Our target is a DUF5622 domain-containing protein from Thermoprotei, or possibly one domain of it.

Target sequence: MGLKHGKFIYVERADGFYVKVRLLKVRFGKKGKSSGDFNNPQNYVVLPFKTRKPPASAVVVKGQDLPDEVRRLVDAV

Starting nanobody: QVQLVESGGGLVQVGGSLRLSCVVSGSISIANLMGWYRQAPGKRREMVADIVWNGSPRYAGSVKGRFTISRDNAKKTSYLQMNNVKPEDTGVYYCRLLYAGTYWGQGTQVTVSS

A model of the two together, with the target as the first chain:
Amino acid sequence: MGLKHGKFIYVERADGFYVKVRLLKVRFGKKGKSSGDFNNPQNYVVLPFKTRKPPASAVVVKGQDLPDEVRRLVDAV
Amino acid sequence: QVQLVESGGGLVQVGGSLRLSCVVSGSISIANLMGWYRQAPGKRREMVADIVWNGSPRYAGSVKGRFTISRDNAKKTSYLQMNNVKPEDTGVYYCRLLYAGTYWGQGTQVTVSS
């Protein structure tokens, strides 16, 4: 199986759903540089997929931690 | 190779109406944000309206009640219906797509004449 899970996160919504999002241009091993990439909405690809039960190993974040445009896309799924 | 093509710009009288269209070519997922920005001479490019793929719009205060953004997801097209136009609406209107990056059209001129 491919190891692509490190480039995906799940965004927790208030309605109990989690939305799968792919991160672009993110490097988790590099201090300080990763935070700048998270502020840019261009680095997120919101997928048309939601679930009440994300994978146990999933990285989960809250909508309030996202750029506004990304949060709006997540809420629209 | 996503491309955005605007159409519908031109000359319009004060109080008149104009409809702008933006067609997206290339492969994109449905979960995207489309929008319209404008730039008048000597001013910064400003947001006019945007719309998420499920049809939820947002508007700049200066155009609320006069402009309507909509989209046709099957045609990958956004529309900006401009009603009751004012001289301050004059500028170059740019289509924007947020999907795995940000894409801009080349712009279409709207000129409001008195």

The site joins helical target residues E69, R72, L73 and A76 with strand residues Y44 to V46 and loop residues including P41, Q42, P48 and V77. We number both chains sequentially, without an antibody scheme. Every structure and outcome here is a model prediction, so experiments might tell a different story. Each round changes one binder residue in the best design so far, the parent.

## Round 1: G101->D

With G101->D, the complex is likely looser than the parent's. Glycine, in CDR3, makes a backbone-to-backbone hydrogen bond with target Q42, whereas aspartate only grazes that residue. Perhaps the bond needs a conformation that comes easily to glycine.

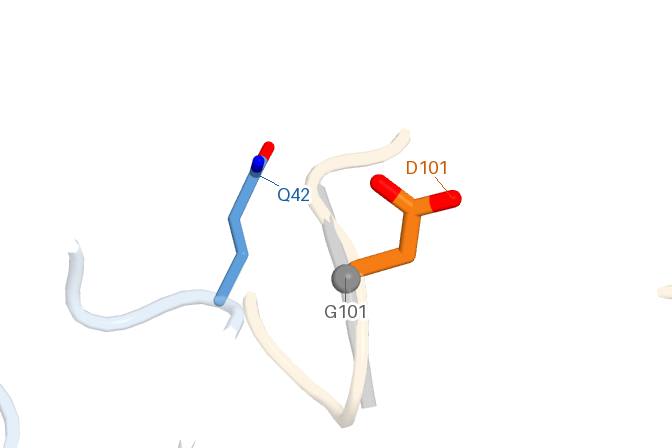
G101->D beside target Q42, with the old side chain gray, the new one orange and the target's residues blue. Dashes in these pictures mark polar contacts in a single prediction; a bond that most other predictions lack is treated as absent in the text.

## Round 2: N54->K

Next comes N54->K, which helps predicted binding and becomes the parent. Both side chains rest against target A76, but the binder's neighboring W53 now also reaches target L73. The gain may come from CDR2 settling more snugly against the helix.

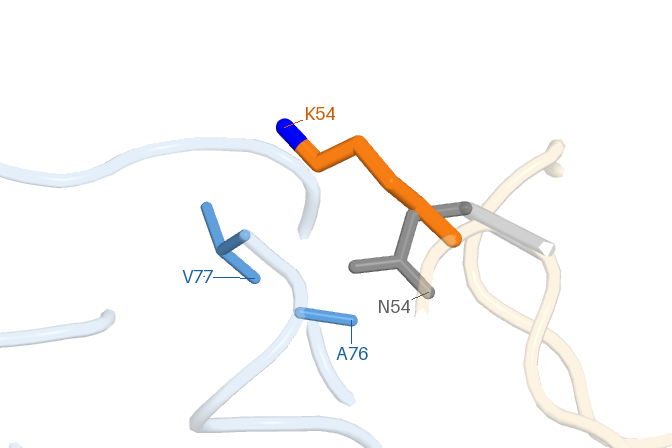
N54->K with target A76 and V77.

## Round 3: S29->R

Engineered into the parent, S29->R loosens predicted binding. At this CDR1 position, serine and arginine alike just brush target P48, so the contacts don't explain the loss.

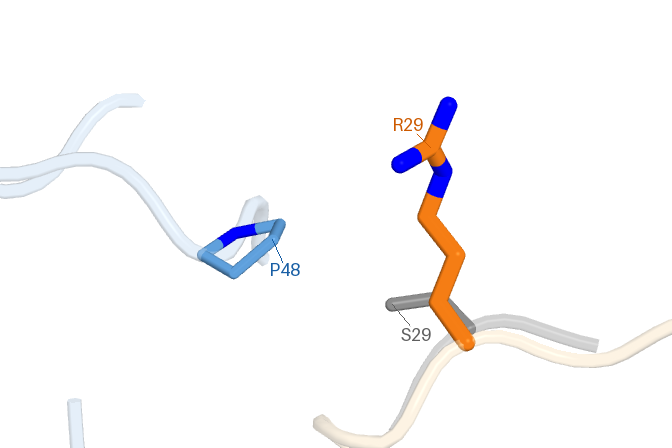
S29->R near target P48.

## Round 4: G101->H

If you make G101->H, predicted binding goes down sharply. The backbone bond to target Q42 disappears again. Next door, binder T102 trades a hydrogen bond to Q42 for packing, while binder L33 loses target L73. The disturbance seems to spread beyond CDR3.

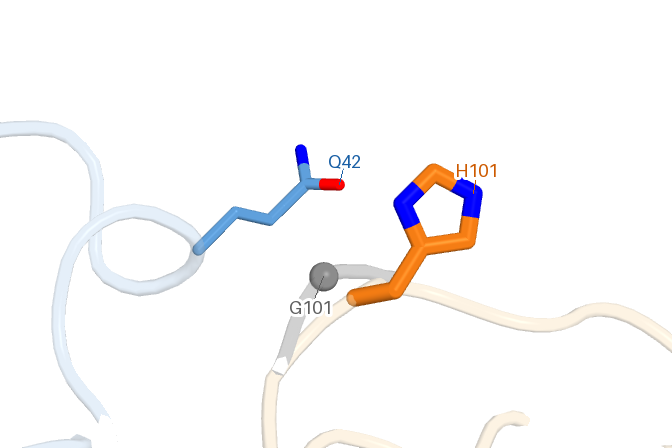
G101->H beside target Q42.

## Round 5: L98->D

The L98->D variant is one to drop, with far weaker predicted binding. Leucine, in CDR3, nestles among target P41, Q42 and E69; with aspartate, the model cannot place the binder reliably. Losing a hydrophobic side chain and putting negative charge near E69 could both hurt.

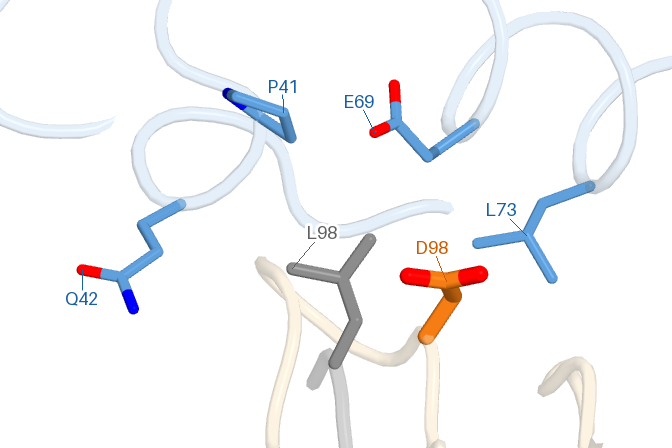
L98->D with target P41, Q42, E69 and L73.

## Round 6: V52->T

In this model, V52->T appears to leave the binder much worse at binding. The parent's valine lies against target R72, L73 and A76. Threonine keeps only R72, and binder W53 loses L73, although T102 gains packing against target Q42. Threonine has nearly valine's shape, so its hydroxyl probably suits this greasy patch poorly.

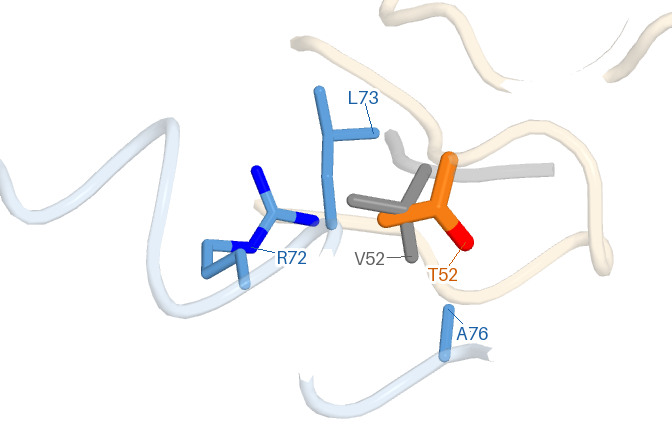
V52->T with target R72, L73 and A76.

## Round 7: G101->W

The complex bearing G101->W is likely far looser than the parent's. Tryptophan merely skims target K25 and Q42, and although binder T102 gains packing against Q42, glycine's backbone bond is gone. Three quite different side chains have now lost that bond, suggesting this position does best without one.

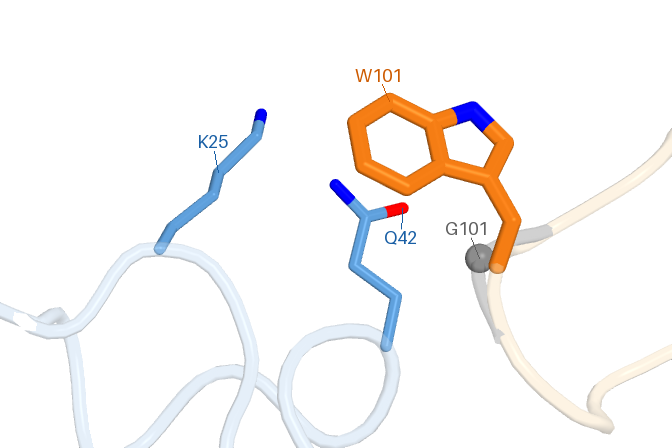
G101->W with target K25 and Q42.

## Round 8: S56->D

Now we evaluate S56->D, which neither helps nor hurts predicted binding appreciably, so serine stays. Aspartate keeps the backbone hydrogen bond to target R72 and adds a salt bridge to it. Binder D50 already pairs with that arginine, and another partner may only repay the cost of shedding water.

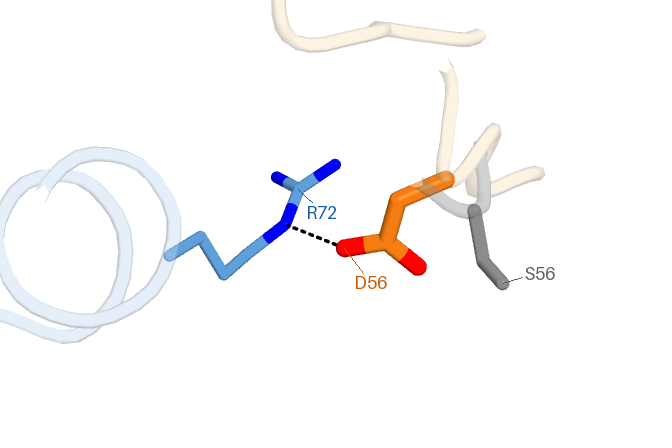
S56->D beside target R72.

## Round 9: D50->Y

Introduced into the parent, D50->Y greatly loosens predicted binding. This CDR2 aspartate forms a salt bridge with target R72, despite sitting near the similarly charged E69. Tyrosine yields no dependable pose, plausibly because it removes the bridge and adds a bulky ring.

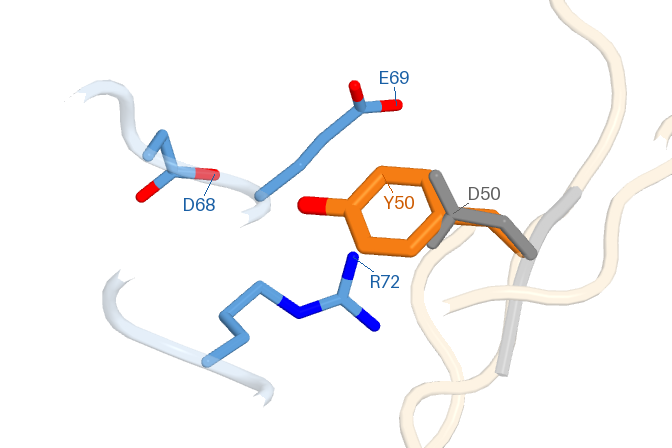
D50->Y laid onto the parent's pose, with target D68, E69 and R72.

## Round 10: L98->F

Make L98->F, and predicted binding falls a long way. Phenylalanine keeps target P41 and E69 and reaches V70 and L73, but gives up Q42. Binder G101 loses its backbone bond to Q42, V52 loses L73, and D50 no longer sits close to E69. The ring seems to win its contacts by displacing others.

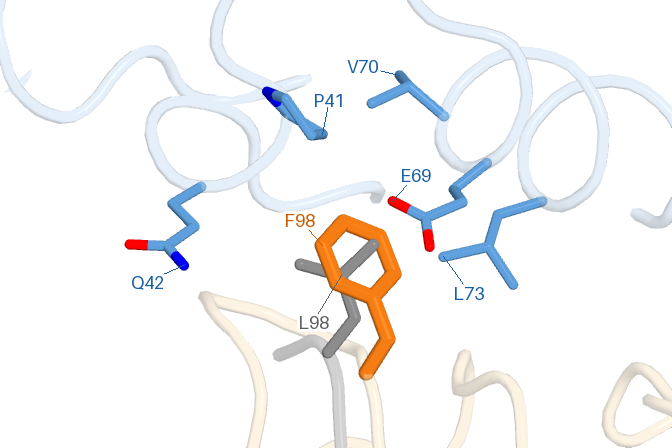
L98->F with target P41, Q42, E69, V70 and L73.

## Round 11: L33->A

The L33->A variant goes too, as it is predicted to bind far worse. This CDR1 leucine leans on target E69 and L73, and with alanine the binder's placement becomes uncertain. A lone methyl group presumably leaves a gap against the helix.

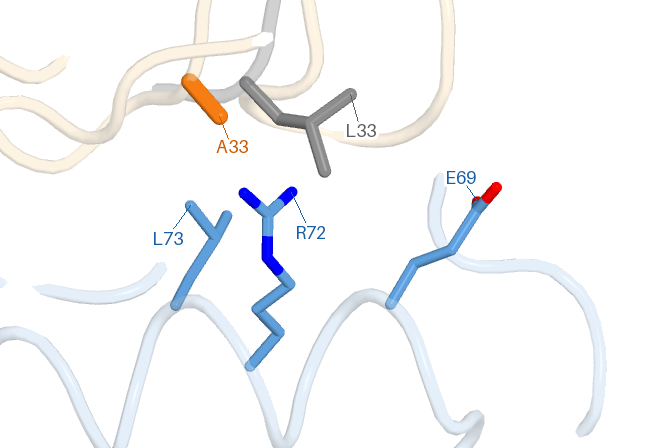
L33->A with target E69, R72 and L73.

## Round 12: L98->W

As modelled, L98->W leaves us with a much poorer binder. In place of leucine's fit among target P41, Q42 and E69, we get no trustworthy pose. Taken with phenylalanine, this suggests there is little room for an aromatic ring.

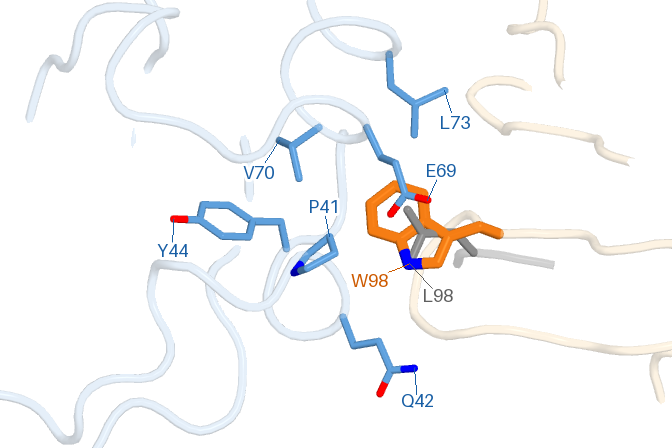
L98->W with target P41, Q42, Y44, E69, V70 and L73.

## Round 13: S29->G

With S29->G, the complex is likely tighter, and this becomes our parent. Serine hardly meets target P48 and glycine makes no lasting contact, but over in CDR3, binder Y99 now lies against target V45. The benefit looks indirect: a more flexible CDR1, without serine's or arginine's side chain, may let the loops settle better.

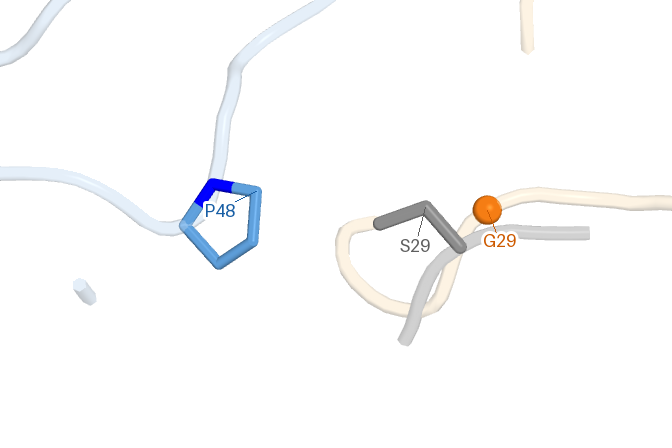
S29->G near target P48.

## Round 14: L98->K

We turn to L98->K, which hurts predicted binding badly. Lysine still touches target P41 and hydrogen-bonds to the backbone of P41 and Y44, but loses leucine's packing against Q42 and E69. Binder I30 also loses target P48, and V52 loses L73. New polar bonds apparently cannot replace a close hydrophobic fit.

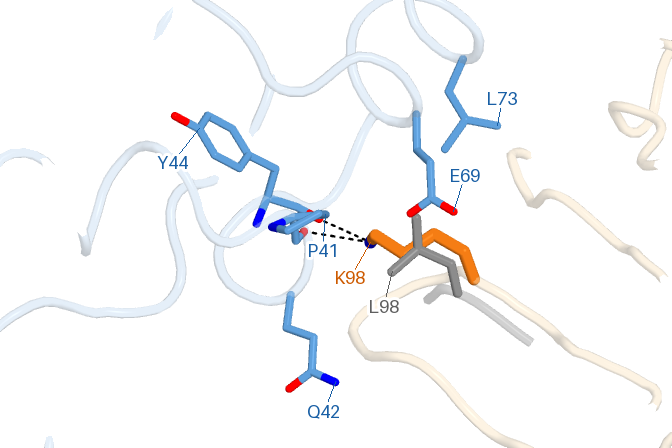
L98->K with target P41, Q42, Y44, E69 and L73.

## Round 15: D50->Y

Engineered into the current parent, D50->Y again loosens predicted binding severely. The salt bridge partner for target R72 is removed, and no reliable pose emerges. Glycine at binder position 29 does not rescue this change.

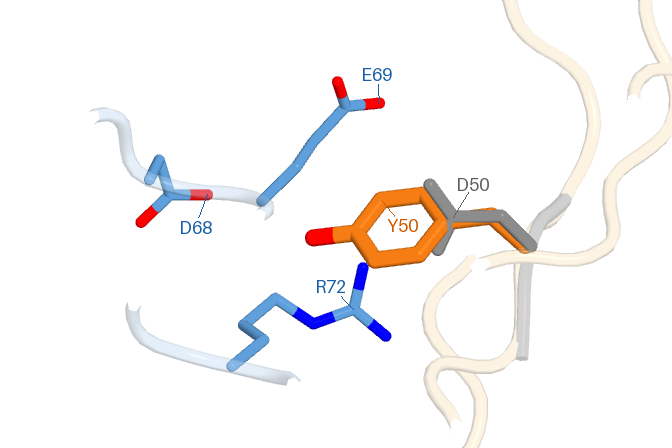
D50->Y laid onto the current parent's pose, with target D68, E69 and R72.

## Round 16: I51->E

If you make I51->E, expected binding drops steeply. Isoleucine scarcely touches target R72, yet with glutamate the model finds no convincing arrangement. This position usually faces into a nanobody's core, so a charge there may unsettle the base of CDR2.

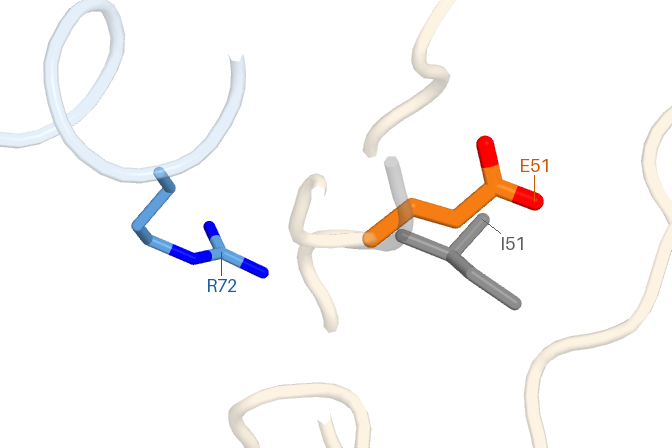
I51->E laid onto the parent's pose, with target R72.

## Round 17: N32->G

The N32->G variant is set aside, with far weaker predicted binding. Both residues only glance off target L73, but binder I30 loses target P48, and binder K54 loses a hydrogen bond to the backbone of target A76. Asparagine may help hold CDR1 and its neighbors in shape.

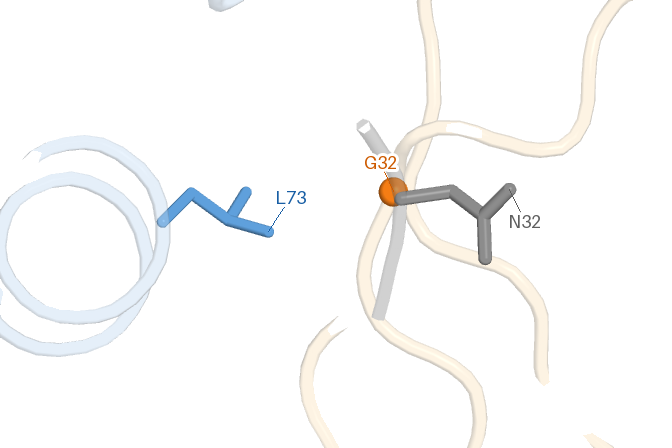
N32->G near target L73.

## The resulting design

The best design carries N54->K + S29->G. It is predicted to bind far better than the start, with a confidently modelled interface.

Final sequence: QVQLVESGGGLVQVGGSLRLSCVVSGSIGIANLMGWYRQAPGKRREMVADIVWKGSPRYAGSVKGRFTISRDNAKKTSYLQMNNVKPEDTGVYYCRLLYAGTYWGQGTQVTVSS

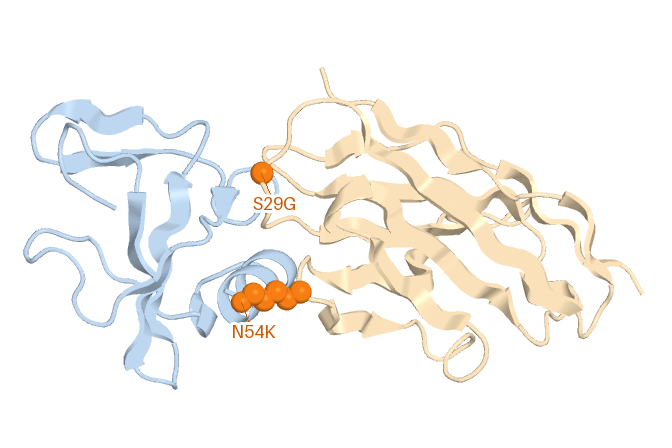
The whole final complex, with the target pale blue, the binder pale orange and side chains that differ from the start as orange spheres.

So what does this target want? Along its helix, the predictions favor hydrophobic binder residues: L33 against E69, V52 against R72 and L73, and W53 against L73 and V77. They favor an acid at binder position 50 to pair with target R72, and lysine at 54 beside target A76. Binder R96 also forms a salt bridge with target E69, though no round tests it.

Around target P41 and Q42, they favor leucine at binder position 98 and glycine at 101, preserving the backbone bond. Glycine at 29 comes with binder Y99 meeting target V45, while I51 and N32 seem to support the loops.

The predictions argue against charges or aromatic rings at binder position 98, side chains at 101, arginine at 29, tyrosine at 50, shrinking L33 or N32, and making V52 or I51 polar. An extra contact, such as aspartate's salt bridge at 56, is not enough by itself: the favored designs add to the fit while keeping its main contacts intact.